The surface that the nanobody covered on the UPF0122 protein ACL_0348, from Acholeplasmataceae, was largely helical. It brought together segments that lie far apart in the chain, mixing leucines and phenylalanines with polar and charged residues. All structures and binding outcomes described here were predicted by computation, and none was measured in an assay.

The target sequence was: MENLEKTEYLNTLYSFYSELLTDKQQAYYTNYYHMDLTLQEIADIFDVSRNAVHTQLKNVEQILNNFEAKLKLVETSQKRSKLLDQLESTKDLKYIDELRKLDE

The starting nanobody sequence was: EVQLVESGGGLVQPGGSLTLSCAASGFTINTPIAAWYRQAPGKKRELVAGINQSGDAIYDDSVKGRFTISRDNAKNSVYLQMNSLRAEDTAVYYCARLPIRRLGKPGLVWGQGTLVTVSS

A model of the two together, with the target as the first chain:
């Protein structure tokens, strides 16, 4: 997976799950992935080592991946989007039933 | 305006059980995530458990095997079964829901909280 593709996926996970992270976990993530700060710049902000920042970022990545493995919000959103596209293109009302099943 | 109302808190002895309930009022909402948080005195609010619409759940390590989150979508209600309660479980427990994203990042909708006290 390219670093750009990894970053885009993590940002998607973050958009769905950020409210389940602690404030500190959110701050590590946003400073690195949204504000494009270096590990050293973040280390200076939090008064920790650069290696501690790297460890925290890896932990947040693992937590976000675990949330998706268990809660599947991204997967469900993609299924919903696909069903909406099919409803729009076909006008077949069976897709309304399929959409309702996602929300059951 | 969305309102979440928790109930079922109270005083219980260590090793006991309680069931917390959270009912949503004033709306039918699609909330892909429902969750329970707790806040002990002097501490930050922390995630205890979360559940998706299909019943798949996550748990904080401190409560795994003792607590079970569940939901009844027809009653628009979320539950937390708490077994083998310990003194460190004493906290105000909050129900929270994450609504479906539409145009922006939704915030969690919070209940008012229900106190659970575990004491001999």
């Amino acid at each position: 997976m390219e670093n750009l593709e990894k970053t885009e996926y993590l940002n998607t996970l973050y958009s769905f799950y950020s409210e389940l992270l602690t404030d500190k976990q959110q701050a590590y993530y946003t400073n690195y992935y949204h504000m494009d700060l270096t590990l050293q710049e973040i280390a200076d902000i939090f008064d920790v080592s650069r290696n501690a920042v790297h460890t925290q970022l890896k932990n947040v990545e693992q937590i976000l991946n675990n949330f998706e493995a268990k809660l599947k919000l991204v997967e469900t959103s993609q299924k919903r989007s696909k069903l909406l596209d099919q409803l729009e293109s076909t006008k077949d009302l069976k897709y309304i039933d399929e959409l309702r099943k996602l929300d059951e | 305006e969305v309102q979440l109302v928790e109930s079922g808190g109270g005083l219980v002895q260590p090793g006991g059980s309680l069931t917390l309930s959270c009912a949503a009022s004033g709306f039918t909402i699609n909330t892909p995530i429902a969750a329970w948080y707790r806040q002990a005195p002097g501490k930050k609010r922390e995630l205890v458990a979360g559940i998706n619409q299909s019943g798949d759940a996550i748990y904080d390590d401190s409560v795994k095997g003792r607590f079970t989150i569940s939901r009844d979508n027809a009653k628009n209600s979320v539950y937390l079964q708490m077994n083998s309660l310990r003194a460190e479980d004493t906290a105000v427990y909050y129900c929270a829901r994450l609504p479906i994203r539409r145009l922006g990042k939704p915030g969690l909708v919070w209940g008012q909280g229900t106190l659970v006290t575990v004491s001999s």

Residues were numbered sequentially along each chain, not by an antibody scheme. In the starting model, P32 and I33 of the binder's first complementarity-determining region (CDR1) lay against target L73, with I33 also reaching L71. In CDR2, N52, Q53 and I58 together met target F67, K70, L71 and D103. In CDR3, L98 and L108 rested on target E19 and R101 on target S15, while framework residue Y37 formed a hydrogen bond to the E19 backbone. Each variant was made from the best design so far and compared with it.

The first swap, I58W, enlarged a CDR2 isoleucine that lay against target F67, K70 and L71. The calculation disfavored it, and the starting design was retained. No reliable binding pose emerged, so there were no new contacts to explain the result. The bulky indole may have been hard to accommodate as this particular design sat on the target.

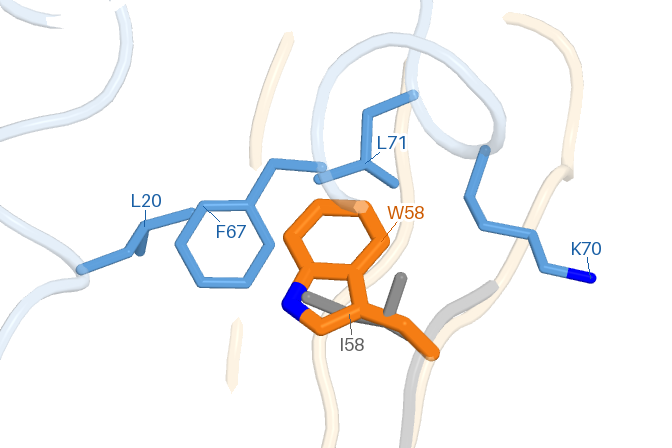
I58W is overlaid on the earlier design's pose, with the old side chain in gray, the new one in orange and target L20, F67, K70 and L71 in blue. The close-ups each come from a single predicted structure, whose polar contacts are dashed; only those that persist from model to model count as bonds in the text.

Also in CDR2, Q53K put a positive charge in place of a glutamine that touched target D103. Predicted binding was essentially unchanged, and the swap was not kept. The lysine still touched D103 and added a hydrogen bond to its backbone, but formed no salt bridge with the acidic side chain.

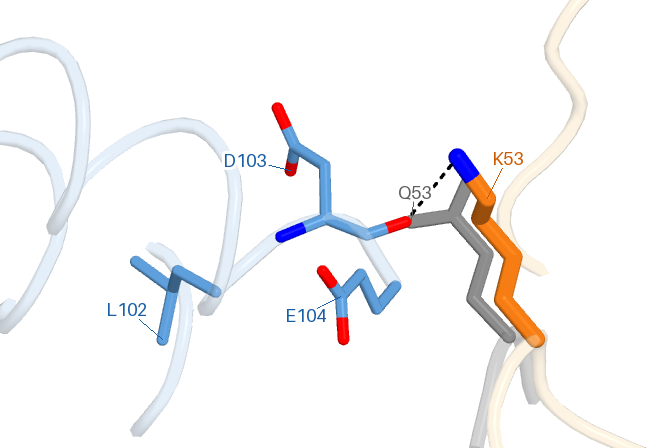
Q53K is shown beside target L102, D103 and E104.

In CDR3, L108K replaced a leucine that rested against target E19. This swap was predicted to strengthen binding, and the variant became the best design so far. The lysine kept that contact while forming a salt bridge with E19 and a hydrogen bond to its backbone. A long side chain ending in a positive charge probably suited the glutamate better than a purely nonpolar one. The pose also shifted: binder I33 left target L71 for Y17 and L20, and binder I58 reached L20 as well.

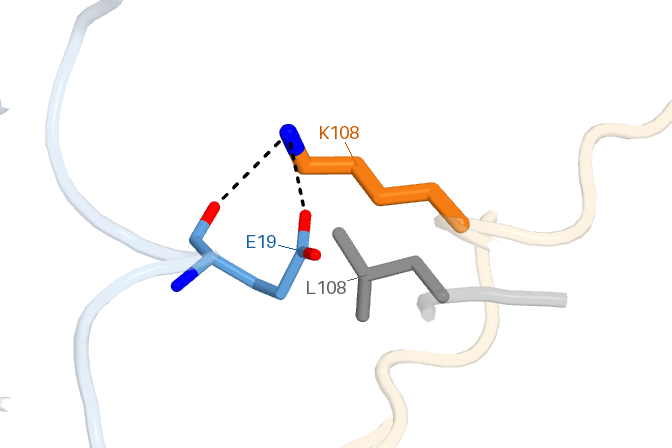
L108K is shown with target E19.

I33Y introduced a phenol ring in CDR1, where the isoleucine now touched target Y17, L20 and L73. It was strongly disfavored by the calculation, and the nanobody could not be placed with confidence. Tyrosine may have been too large or too flat for a space occupied by a compact, branched side chain.

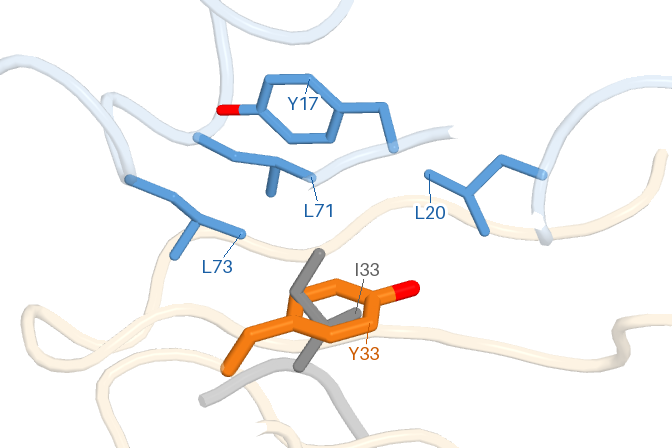
I33Y is shown among target Y17, L20, L71 and L73.

I58G removed the CDR2 side chain that lay on target L20, F67, K70 and L71. The swap was predicted to weaken binding greatly and gave no dependable model of the complex. Glycine presumably left this mostly hydrophobic patch uncovered, and it may also have loosened the binder's backbone.

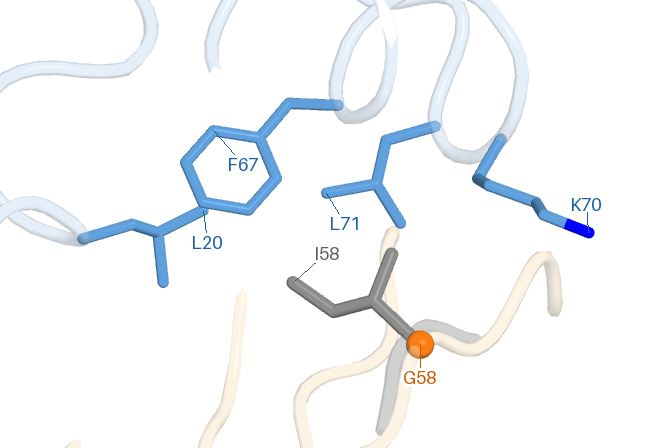
I58G is overlaid on the earlier design's pose, next to target L20, F67, K70 and L71.

L98I changed the branching of a CDR3 leucine that by then touched both E19 and L20 of the target. The calculation favored this variant, and I98 was carried forward with K108. The isoleucine had the same partners, but elsewhere binder I33 regained target L71, and binder I33 and I58 both drew away from target L20. The contacts at position 98 did not explain the gain, which may have come from a subtle change in how the neighboring loops settled.

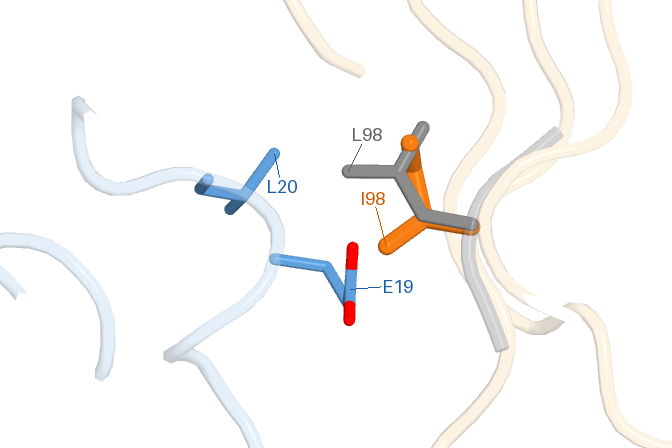
L98I is shown against target E19 and L20.

R101H exchanged a CDR3 arginine whose backbone was hydrogen-bonded to the backbone of target S15. The calculation had no clear preference, so arginine stayed. Histidine preserved the same bond, as was reasonable for an interaction that used no side-chain atoms.

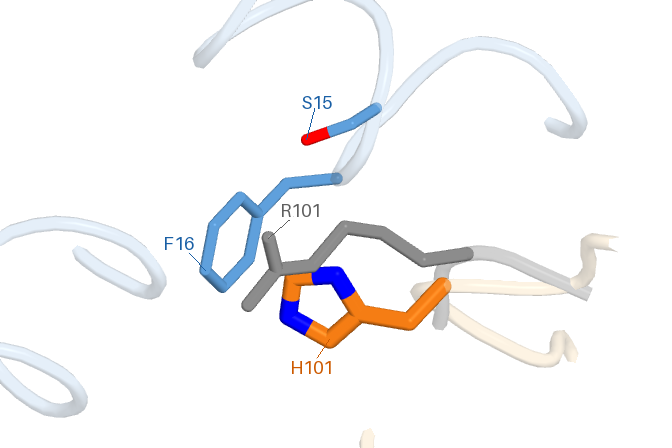
R101H is shown near target S15 and F16.

N52W placed a large aromatic residue in CDR2, where asparagine formed a hydrogen bond to the backbone of target L71. Binding was predicted to weaken sharply, and no credible pose was found. The small amide probably fitted close to the target's main chain in a way that an indole could not reproduce.

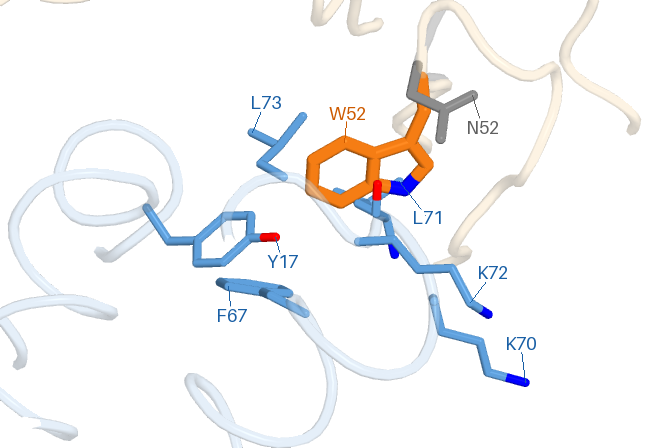
N52W is overlaid on the earlier design's pose, among target Y17, F67, K70, L71, K72 and L73.

With I33S, a small polar residue replaced the CDR1 isoleucine lying against target L71 and L73. The calculation strongly disfavored the variant and left its position on the target uncertain. Serine likely offered the two leucines too little nonpolar surface. Taken with the tyrosine result, this suggested a site sensitive to both size and polarity.

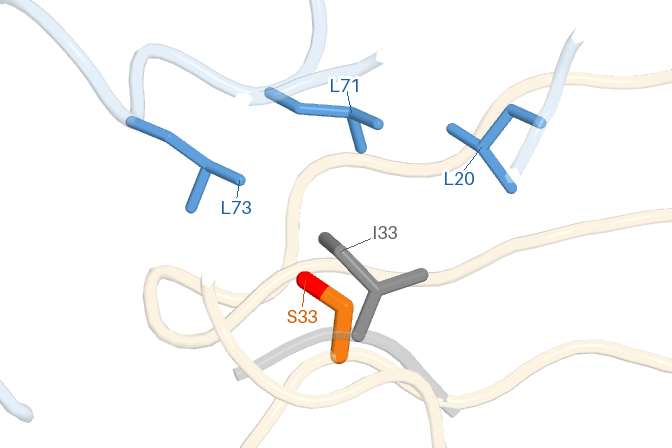
I33S is overlaid on the earlier design's pose, beside target L20, L71 and L73.

I58W was then made in the design carrying I98 and K108, where the isoleucine again touched target F67, K70 and L71. In this setting it was predicted to strengthen binding, and it joined the best design so far. The tryptophan retained those partners and extended to target N66, while binder framework residue L47 gained contact with F67. The broad ring probably covered the patch more completely. Because the same swap had been disfavored in the starting design, its value evidently depended on one or both CDR3 swaps, perhaps through their effect on the pose.

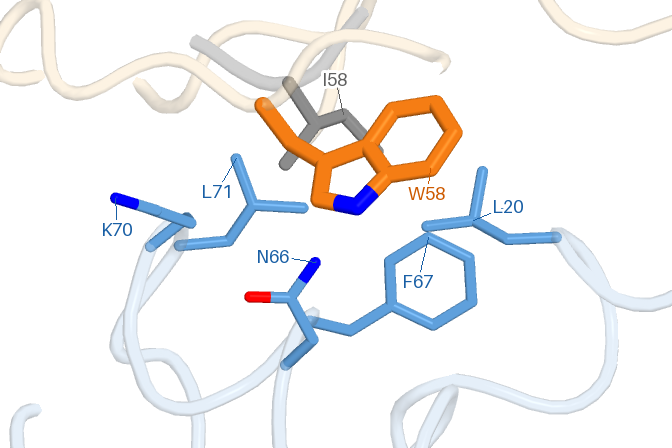
I58W is shown with target L20, N66, F67, K70 and L71.

D56R reversed the charge of a CDR2 residue that only grazed target K70, L71 and K72. It was neither favored nor disfavored to any clear degree, and aspartate was retained. The arginine lay against K72, and binder S54 came into contact with target D103. These additions apparently counted for little at the margin of the interface.

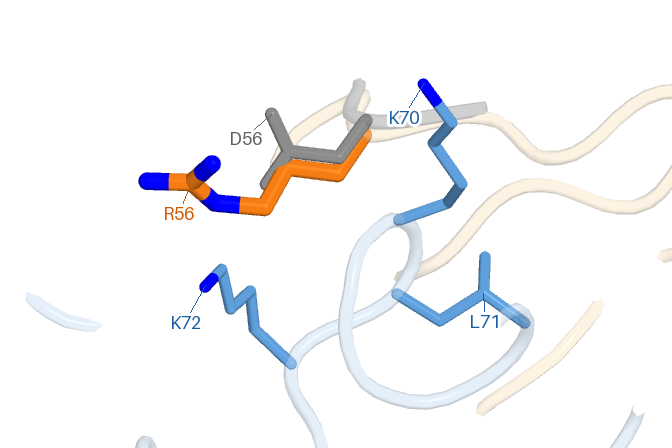
D56R is shown alongside target K70, L71 and K72.

G50W added an indole at a CDR2 glycine that made only glancing contact with target L71. The swap was predicted to weaken binding severely, and the complex could not be modelled reliably. A plausible reading was that position 50 had little room for so large a side chain, even though glycine itself made hardly any contact.

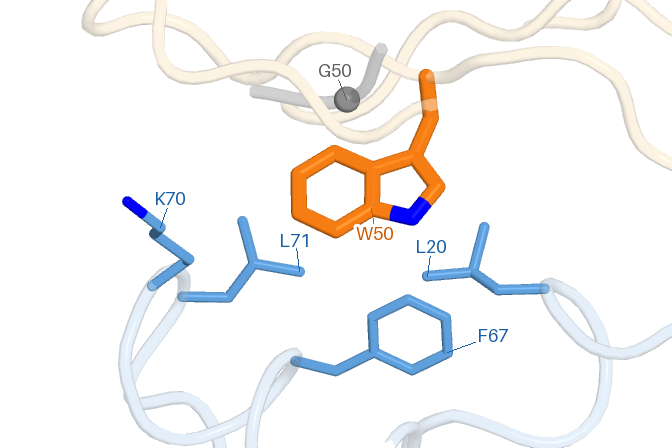
G50W is shown with target L20, F67, K70 and L71.

At the adjacent CDR2 position, I51L altered a residue that likewise only brushed target L71. Predicted binding stayed about level, and the swap was not carried forward. Leucine remained just as peripheral, and a new hydrogen bond between binder W58 and target N66 brought no evident advantage.

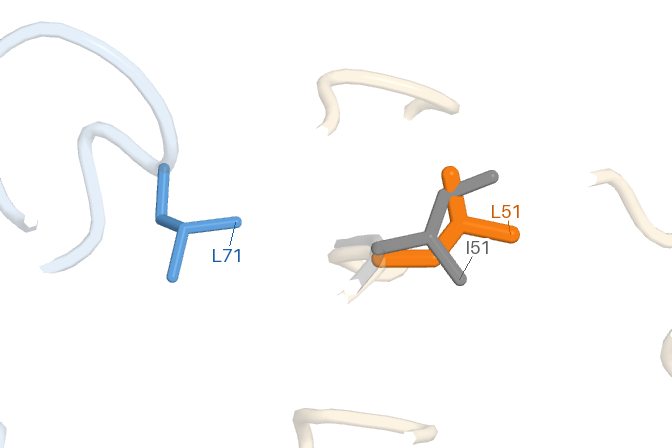
I51L is shown near target L71.

P99Y replaced a CDR3 proline that rested on target E19. The calculation heavily disfavored it and yielded no trustworthy pose. Proline restricts the backbone and may have held the loop in shape around E19, although loss of that restraint could not be separated from crowding by the tyrosine.

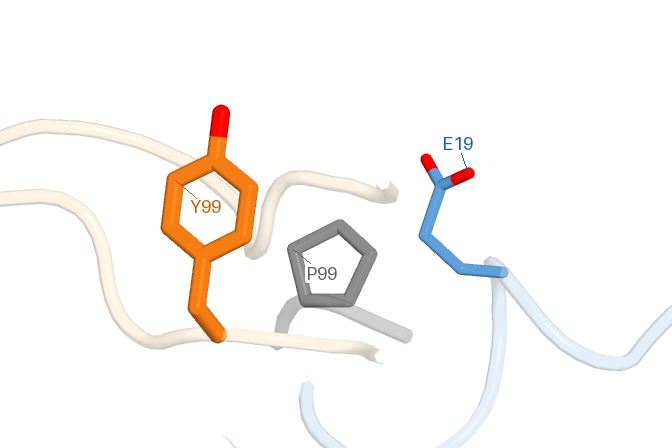
P99Y is overlaid on the earlier design's pose, beside target E19.

K108N substituted a short, neutral amide for the CDR3 lysine that engaged target E19 through packing, a salt bridge and a hydrogen bond to its backbone. A large weakening of binding was predicted. Asparagine still touched E19 but made neither polar interaction, supporting the inference that the charge and reach of lysine mattered.

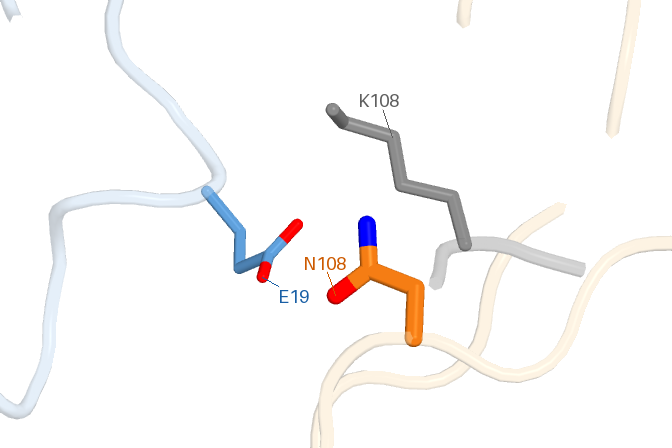
K108N is shown with target E19.

W58V shrank the CDR2 side chain that spanned target N66, F67, K70 and L71. This variant was disfavored by the calculation, so tryptophan remained. Valine kept F67, K70 and L71 but no longer reached N66. Hydrogen bonds appeared from binder S54 to the backbone of target E104 and between the backbones of binder R101 and target S15, yet they seemingly did not make up for the reduced coverage.

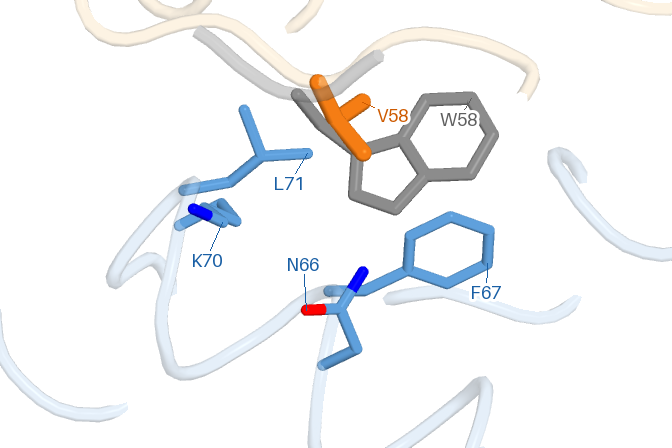
W58V is shown against target N66, F67, K70 and L71.

K108H put an imidazole in place of the CDR3 lysine that paired with the charge of target E19 and bonded to its backbone. The swap was predicted to weaken binding. Histidine retained the packing and the hydrogen bond but lacked the salt bridge, in keeping with a side chain that is mostly uncharged near neutral pH. Its penalty was milder than that of asparagine, which suggested that both polar interactions contributed.

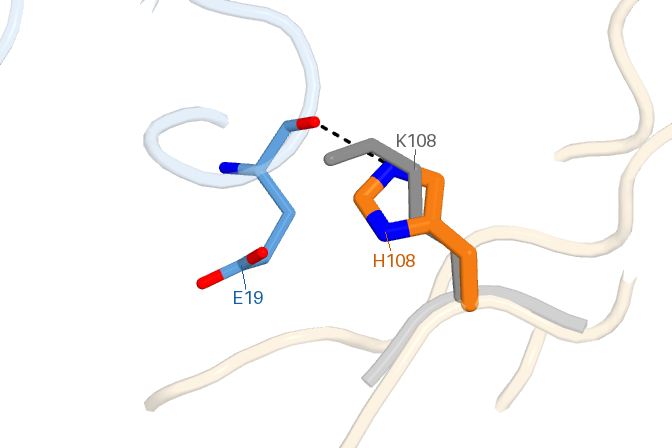
K108H is shown beside target E19.

I98F brought an aromatic ring to the CDR3 position that touched target E19 and L20. The calculation disfavored it by a wide margin. The pose shifted, phenylalanine kept only L20, and binder I100 lost contact with target F16. The ring probably displaced a loop that could accommodate either leucine or isoleucine.

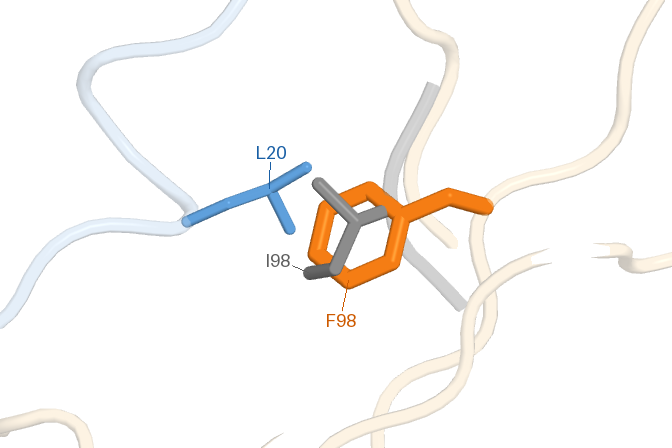
I98F is shown with target L20, with the old binder overlaid on the new pose.

I33F placed a nonpolar ring where the CDR1 isoleucine met target L71 and L73. Binding was predicted to weaken greatly. Phenylalanine nevertheless kept both leucines and added target L20, and binder Q53 gained a hydrogen bond to the backbone of target L102, so the contacts did not account for the outcome. Alongside the tyrosine and serine variants, the result suggested that shape mattered here as well as hydrophobicity.

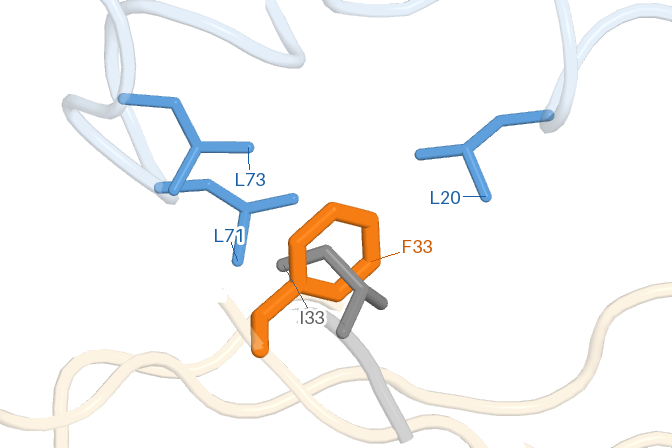
I33F is shown among target L20, L71 and L73.

The best design overall combined I58W, L98I and L108K. It was strongly favored over the starting design by the calculation, and its interface was predicted with confidence.

Its sequence was: EVQLVESGGGLVQPGGSLTLSCAASGFTINTPIAAWYRQAPGKKRELVAGINQSGDAWYDDSVKGRFTISRDNAKNSVYLQMNSLRAEDTAVYYCARIPIRRLGKPGKVWGQGTLVTVSS

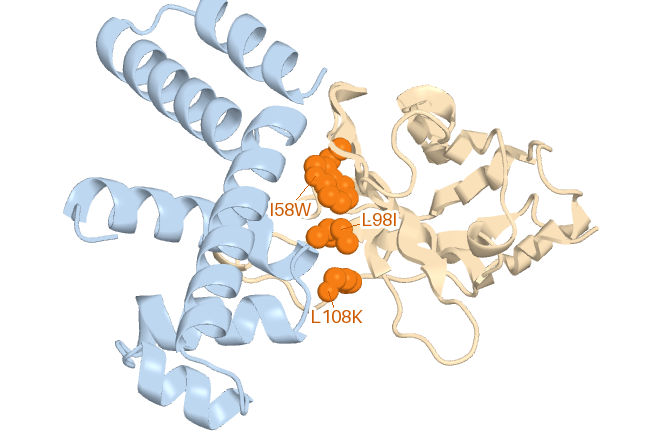
The whole final complex is shown with the target in pale blue, the binder in pale orange and the side chains that differ from the start as orange spheres.

Taken together, the predictions favored a binder that paired with target E19 while covering the hydrophobic surface formed by L20, F67, L71 and L73. Around E19, the preferred binder residues were a long, positively charged lysine at 108, a branched aliphatic isoleucine at 98 and proline at 99. Binder R101 also formed a salt bridge with E19 in the final model, although histidine had been tolerated there earlier. Binder I100 on target F16 and L73, R102 on S15 and F16, and L47 on L20 and F67 completed the interface, but these positions were never varied.

On the hydrophobic surface, the predictions favored a compact isoleucine at binder position 33, an asparagine at 52 that could bond to the backbone of target L71, and a broad tryptophan at 58, the last only once the CDR3 swaps were present. The swaps at 51, 53 and 56 made little difference. The changes to avoid, by these predictions, were aromatic bulk at 33, 50, 52, 98 and 99, small side chains at 33 and 58, and loss of the positive charge at 108.